Mutating a nanobody against a CUB domain-containing protein

The target is a CUB domain-containing protein from Perissodactyla, possibly a single domain of it.

Target sequence: MRLSSTFTWALLFSTGYSGCGGLLTDLSGRISNYIGPKTVCVWTIQMTPGLDVAMAIPGLNLTCHKEYVEIQDGPPGSASYGKICEGLGLTFRSSSNILTVKYTRKPDHPASSFDVYYYGEPEGSRGQGYC

Starting nanobody, numbered sequentially along the chain: EVQLLESGGGEVQPGGSLRLSCAASGSISSAYLMSWYRQAPGKQREWVSTILRHGILIYAESVKGRFTISRDNAKNTLYLQMSSLRAEDTAVYYCARLDKLGRITFGEFDYWGQGTLVTVKP

Computed backbone of the complex, before any changes:
Amino acid sequence: MRLSSTFTWALLFSTGYSGCGGLLTDLSGRISNYIGPKTVCVWTIQMTPGLDVAMAIPGLNLTCHKEYVEIQDGPPGSASYGKICEGLGLTFRSSSNILTVKYTRKPDHPASSFDVYYYGEPEGSRGQGYC
Amino acid sequence: EVQLLESGGGEVQPGGSLRLSCAASGSISSAYLMSWYRQAPGKQREWVSTILRHGILIYAESVKGRFTISRDNAKNTLYLQMSSLRAEDTAVYYCARLDKLGRITFGEFDYWGQGTLVTVKP
Repeated sequence: MRLSSTFTWALLFSTGYSGCGGLLTDLSGRISNYIGPKTVCVWTIQMTPGLDVAMAIPGLNLTCHKEYVEIQDGPPGSASYGKICEGLGLTFRSSSNILTVKYTRKPDHPASSFDVYYYGEPEGSRGQGYC
Repeated sequence: EVQLLESGGGEVQPGGSLRLSCAASGSISSAYLMSWYRQAPGKQREWVSTILRHGILIYAESVKGRFTISRDNAKNTLYLQMSSLRAEDTAVYYCARLDKLGRITFGEFDYWGQGTLVTVKP
């Protein structure tokens, strides 16, 4: 009955995505930054209406001025929360069911490794602290 | 208000094992996430592992397969089981806790412990 079975969670996180961008619609998942020749990768995470997107990037050791992550609250092109290149525990919660993560690097700078973990959260807690 | 106290650090030979504990002064079941970070002398503090709400476990690539994060809600304690230890694992290990998921957070956890030293001898 419950969707939180141990088997279900293990399957979702064992199938991490490593392509350069794309549309991601699973209830939860892992994006590993693309390692390859493309210098701009755009991942759009879209949940069922009624869920917000929660995400975490544990540890972000990018080279500032050479590469960045941008968080866009919505579809690609939505308002950006700036260029982010460092942080011990980057987290974000979208205001809708769509969140876009964009990675950009200069052509002569190698791609850094990092993971984006995401999952859906009920919108009833949007913009408020948990109790 | 929550206080976090790490313990279990010490000296160990390469290939050895240690278990770190992070005892919380209050309930940990309501934390949005809890994490282990570490800092070697002269280096930036780096992420090791996180346990998210709903029991999701995530690990830095450098420790995956060697370290296991867990928690015991009845004892309000977070654990890090470390095995196959290497010299590069030498660091002060910190426990961190985030209670609310809001706007963008740049390593600004609600609570940090004071750290426990792990030394892996050459």

Every structure and binding outcome here is a computational prediction rather than a measurement.

Is binding to the target preserved when the binder's Gly107 becomes Ala?

Result: Yes, predicted binding is essentially preserved, and the starting design remains the baseline. In CDR3, Gly107 shares a backbone hydrogen bond with target Gly89, whereas alanine finds no lasting contact. Binder Leu101 and Phe109 gain packing, which may offset the loss.

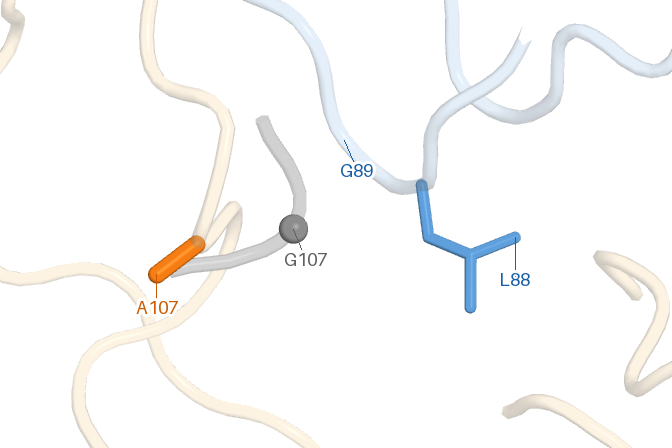
Gly107 to Ala near target Leu88 and Gly89, with the old residue gray, the new one orange and target residues blue. Dashes in these pictures mark polar contacts in a single prediction; a bond that most other predictions lack is treated as absent in the text.

Would the binder bind better or worse after mutating Arg103 to Val?

Result: Worse, in the prediction, so arginine stays. This CDR3 arginine only grazes target Thr91 and Phe92, while valine rests against target Tyr81 and Phe92. That looks like a good hydrophobic match, so the contacts do not explain the decline.

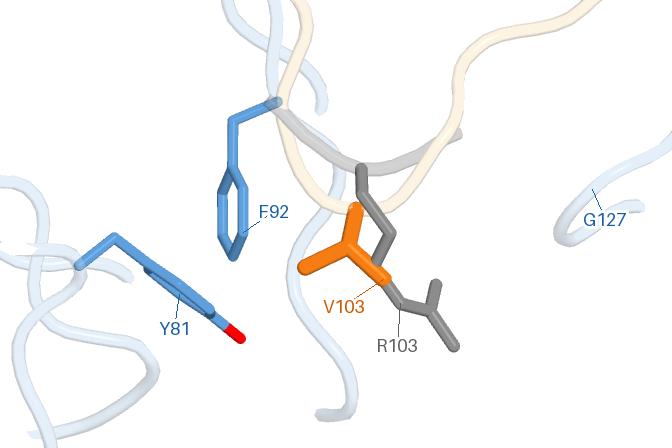
Arg103 to Val, with target Tyr81, Phe92 and Gly127.

Would Phe106 to Val leave the binder binding any differently from the baseline?

Result: Yes, it is predicted to bind more strongly and becomes the baseline. The CDR3 phenylalanine lies against target Ile84 and Leu90, while the smaller valine just brushes target Leu88. The binder repositions, bringing its Trp47 against target Gly59 and its Ile58 against target Pro58. Removing the bulky ring may allow a better overall fit.

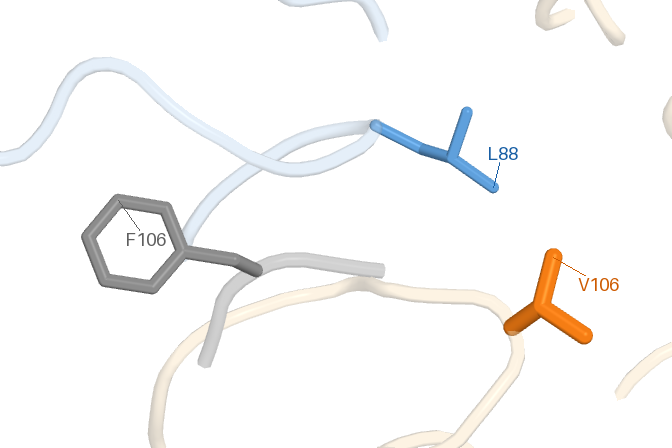
Phe106 to Val near target Leu88, with the old binder overlaid on the new pose.

What do Ile56 to Arg and Thr105 to Ser together do to binding?

Result: They greatly impair predicted binding and are dropped. In CDR2, Ile56 nestles against target Trp9, Phe13 and Tyr119, and arginine trades this for a hydrogen bond to target Ser28. In CDR3, serine loses threonine's contact with target Gly87. A charged group probably suits the aromatic patch poorly, but either mutation could be responsible.

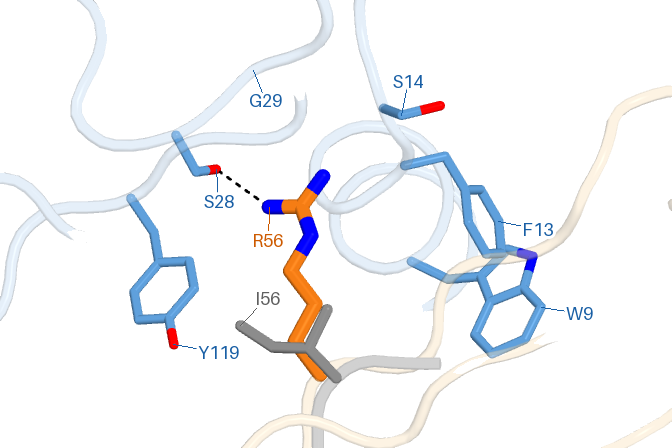
Ile56 to Arg, with target Trp9, Phe13, Ser28 and Tyr119.

After Thr105 to Gln, does the binder bind more or less avidly?

Result: Less avidly, the prediction suggests, so threonine stays. The longer glutamine gives up target Gly87 and only skims target Thr91 and Phe92. The binder shifts, and its Trp47, His54 and Ile56 lose packing. A compact, branched side chain may support the loop better.

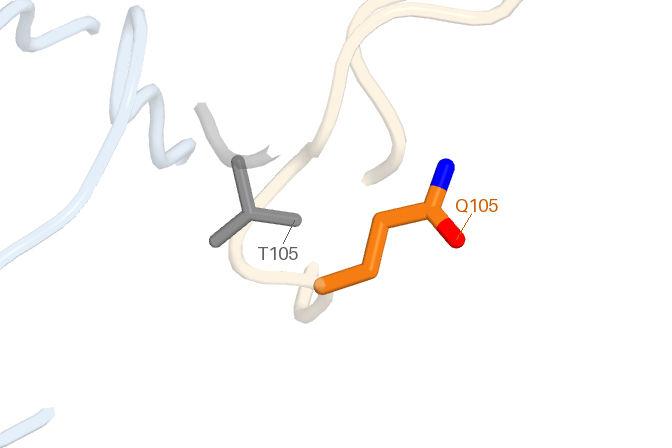
Thr105 to Gln, with the old binder overlaid on the new pose.

Is binding preserved in a variant combining Ile56 to Arg with Ile58 to Leu?

Result: No, predicted binding is greatly reduced, and the baseline stands. Binder Ile56 normally covers the aromatic patch, and its CDR2 neighbor Ile58 meets target Pro58 and Tyr117. The variant cannot be placed reliably, so its contacts are unknown. Arg56 is common to both large losses, which casts suspicion on it without isolating it.

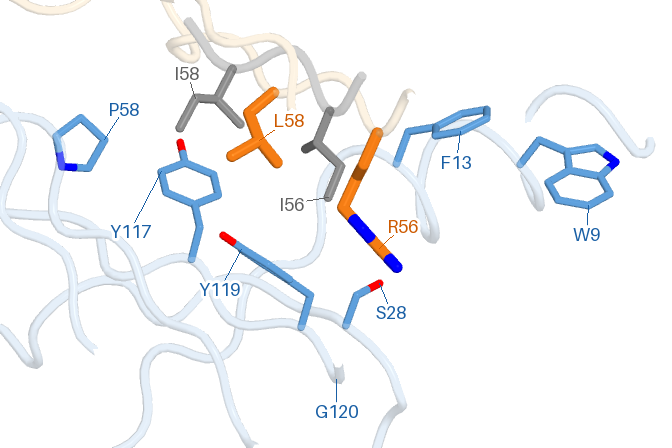
Ile56 to Arg and Ile58 to Leu, with target Trp9, Phe13, Pro58, Tyr117 and Tyr119.

Would the binder bind better or worse after Ile58 to Ala?

Result: Better, as modelled, and Ala58 joins the baseline. Alanine keeps target Tyr117 but releases target Pro58. As the binder resettles, its Thr50 takes over that proline and its Arg53 moves away from the like charge of target Arg93. The benefit may come from this rearrangement.

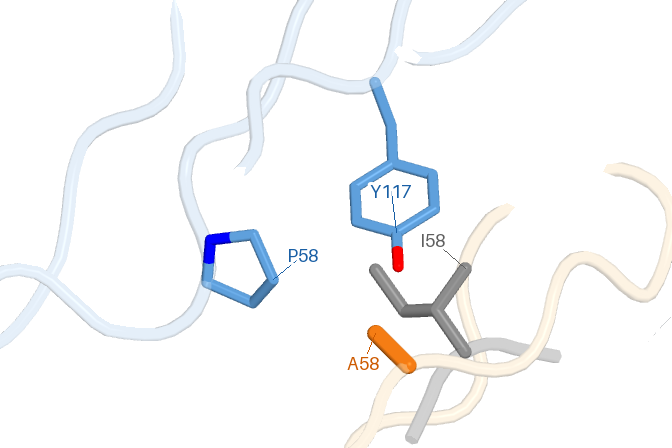
Ile58 to Ala, with target Pro58 and Tyr117.

Would Ile104 to Gly make the binder bind any differently from the baseline?

Result: Yes, more strongly by prediction, so Gly104 is carried forward. This CDR3 isoleucine leans on target Tyr81, Leu90 and Phe92. In a shifted pose, glycine instead uses its backbone to hydrogen bond with target Tyr81 and the backbone of target Arg93. Having no side chain plausibly lets the main chains approach closely.

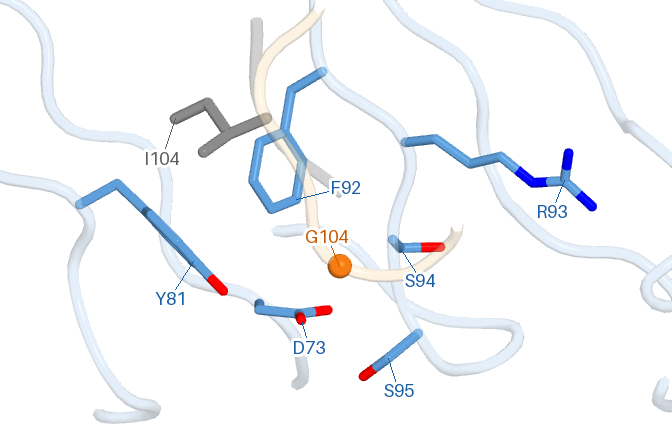
Ile104 to Gly near target Tyr81, Phe92 and Arg93, with the old binder overlaid on the new pose.

What happens to binding with Ser30 to His and Leu33 to Asp?

Result: Computed binding is severely impaired, and neither is kept. Both CDR1 residues start with light contacts, Ser30 to target Gln128 and Leu33 to target Ala56 and Thr91. Histidine holds no stable contact, while aspartate hydrogen bonds to target Tyr119 and the binder moves. Partly burying a charge may be costly, although the mutations are not tested separately.

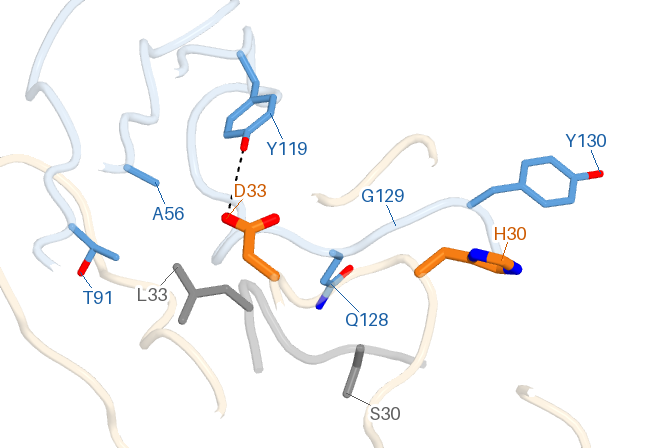
Ser30 to His and Leu33 to Asp, with target Ala56, Thr91, Tyr119 and Gln128.

After Phe109 to Leu, does the binder hold the target more or less avidly?

Result: Apparently neither; predicted binding looks unchanged, and the baseline keeps Phe109. This CDR3 phenylalanine has no persistent partner, while leucine reaches target Gly89. Binder Tyr32 and Tyr37 change hydrogen-bond partners, so gains and losses may cancel.

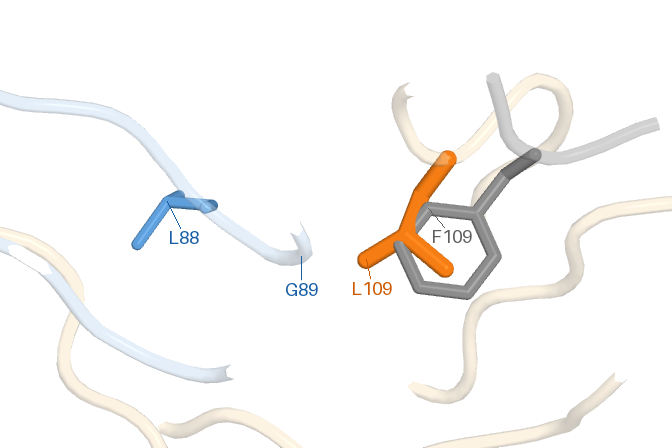
Phe109 to Leu, with target Leu88 and Gly89.

Is binding preserved when Ala58 to Ile accompanies Phe109 to Leu?

Result: Preserved and improved in the prediction, so both enter the baseline. Isoleucine touches target Tyr117, as alanine does, and leucine again meets target Gly89. Elsewhere, binder Ser29, Ser30 and Ala31 gain backbone hydrogen bonds with target Gly129 and Tyr130. Since Leu109 alone is neutral, restoring Ile58 appears to help in its company. Alanine's earlier advantage suggests that the preferred size at position 58 depends on the rest of the binder.

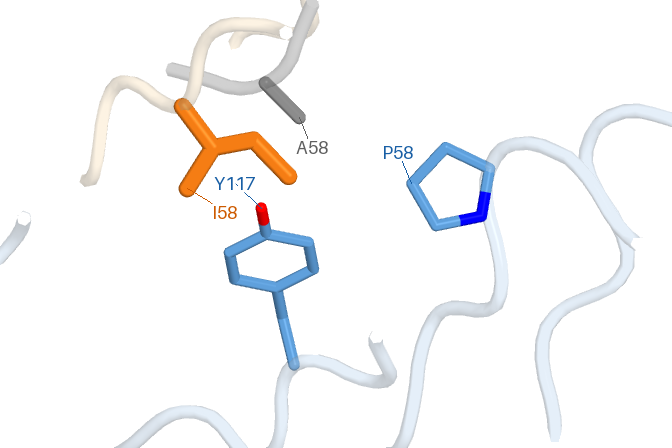
Ala58 to Ile, with target Pro58 and Tyr117.

Would this baseline bind better or worse after Thr105 to Gln?

Result: Worse, by the prediction, and threonine stays again. Both residues pair with the backbone of target Arg93, so that bond does not explain the difference. Farther away, binder Ser29 loses its bond to target Tyr130, and binder Arg53 approaches the positive charge of target Arg93. The harm may be indirect.

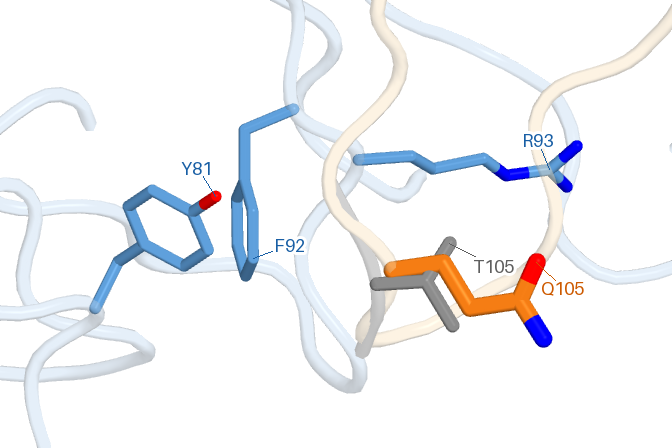
Thr105 to Gln, with target Tyr81, Phe92 and Arg93.

Would Leu101 to Val with Gly104 to Leu leave the binder binding any differently?

Result: Yes, it is expected to bind more weakly, so the pair is set aside. In CDR3, valine keeps Leu101's packing along target Thr91, Phe92 and Arg93 but lacks its backbone bonds to target Arg93 and Gly127. Leu104 touches target Tyr81 but gives up glycine's bonds to target Arg93 and Ser94. Lost backbone pairing is a likely cause, at either position or both.

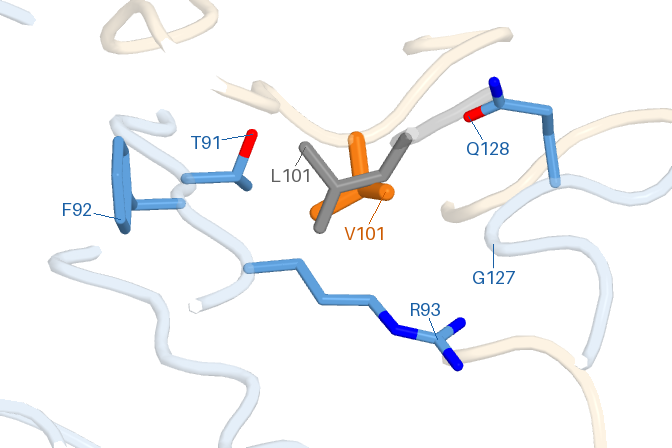
Leu101 to Val, with target Thr91, Phe92, Arg93 and Gly127.

What does Arg53 to Ala do to binding?

Result: It leaves modelled binding about unchanged, and the baseline keeps Arg53. This CDR2 arginine forms a salt bridge with target Glu121, lies against target Tyr119 and hydrogen bonds to target Ser125, Gln128 and Gly129. Alanine makes only glancing contact. Binder Tyr32 and His54 gain contacts with target Glu121, which may explain why such a well-connected residue is dispensable.

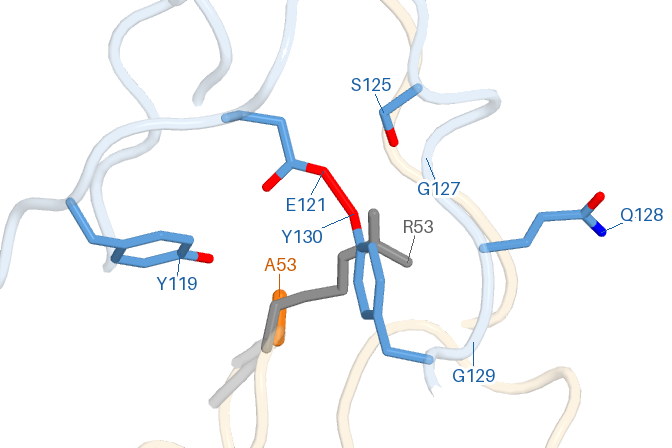
Arg53 to Ala, with target Tyr119, Glu121, Ser125, Gln128 and Gly129.

After His54 to Asn, does the binder bind more or less avidly?

Result: Less avidly, it seems from the prediction, so histidine stays. In CDR2, His54 hydrogen bonds to the backbone of target Gly120 and rests on target Cys131. Asparagine sustains neither contact, and CDR1 loses its backbone pairing with target Gly129 and Tyr130. The ring may help hold the target's terminal segment in place.

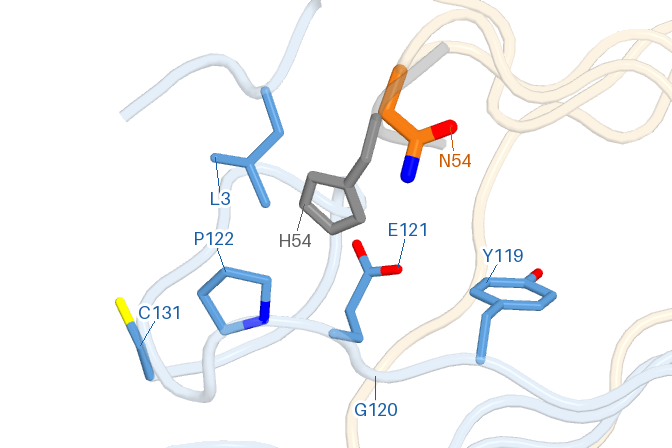
His54 to Asn, with target Gly120, Glu121 and Cys131.

The best design of the series differs from the start by Ile104 to Gly, Phe106 to Val and Phe109 to Leu, with position 58 back at isoleucine. It is predicted to bind far better than the start, through a confidently modelled interface.

Final sequence: EVQLLESGGGEVQPGGSLRLSCAASGSISSAYLMSWYRQAPGKQREWVSTILRHGILIYAESVKGRFTISRDNAKNTLYLQMSSLRAEDTAVYYCARLDKLGRGTVGELDYWGQGTLVTVKP

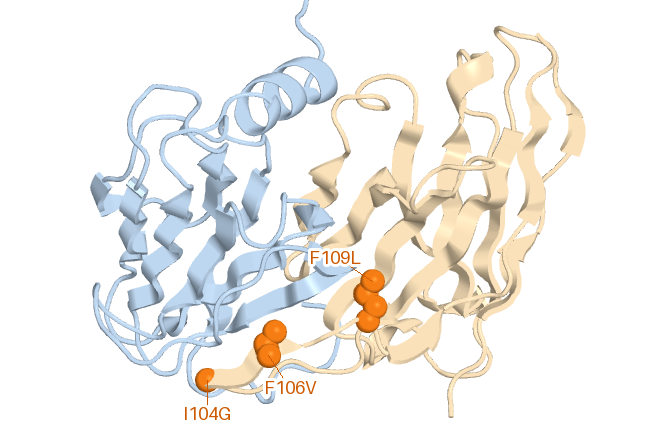
The final complex, with the target pale blue, the binder pale orange and side chains that differ from the start as orange spheres.

What, then, does this target want from a binder? The predictions favor a CDR3 that pairs its backbone with the target from Thr91 to Ser94, using binder Gly104, Thr105 and Gly107. They prefer glycine at 104, threonine at 105 and a small hydrophobic valine at 106, which ends up against target Tyr81 and Phe92. Binder Leu101 lies along the same strand, and Arg103 forms salt bridges with target Asp52 and Glu123.

In CDR2 they favor histidine at 54, a hydrophobic isoleucine at 56 against target Phe13 and Tyr119, and, alongside Leu109, isoleucine at 58 against target Tyr117. CDR1 adds backbone bonds to target Gly129 and Tyr130, while framework Tyr37, Arg45 and Trp47 cover target Pro58 and Leu88. Alanine is tolerated at binder positions 53 and 107 in the backgrounds tried.

The predictions argue against giving the binder Val103, Gln105 or Asn54, or combining Val101 with Leu104. The steepest predicted losses come from pairs that put a charge in place of binder Leu33 or Ile56, so those positions are most safely kept hydrophobic.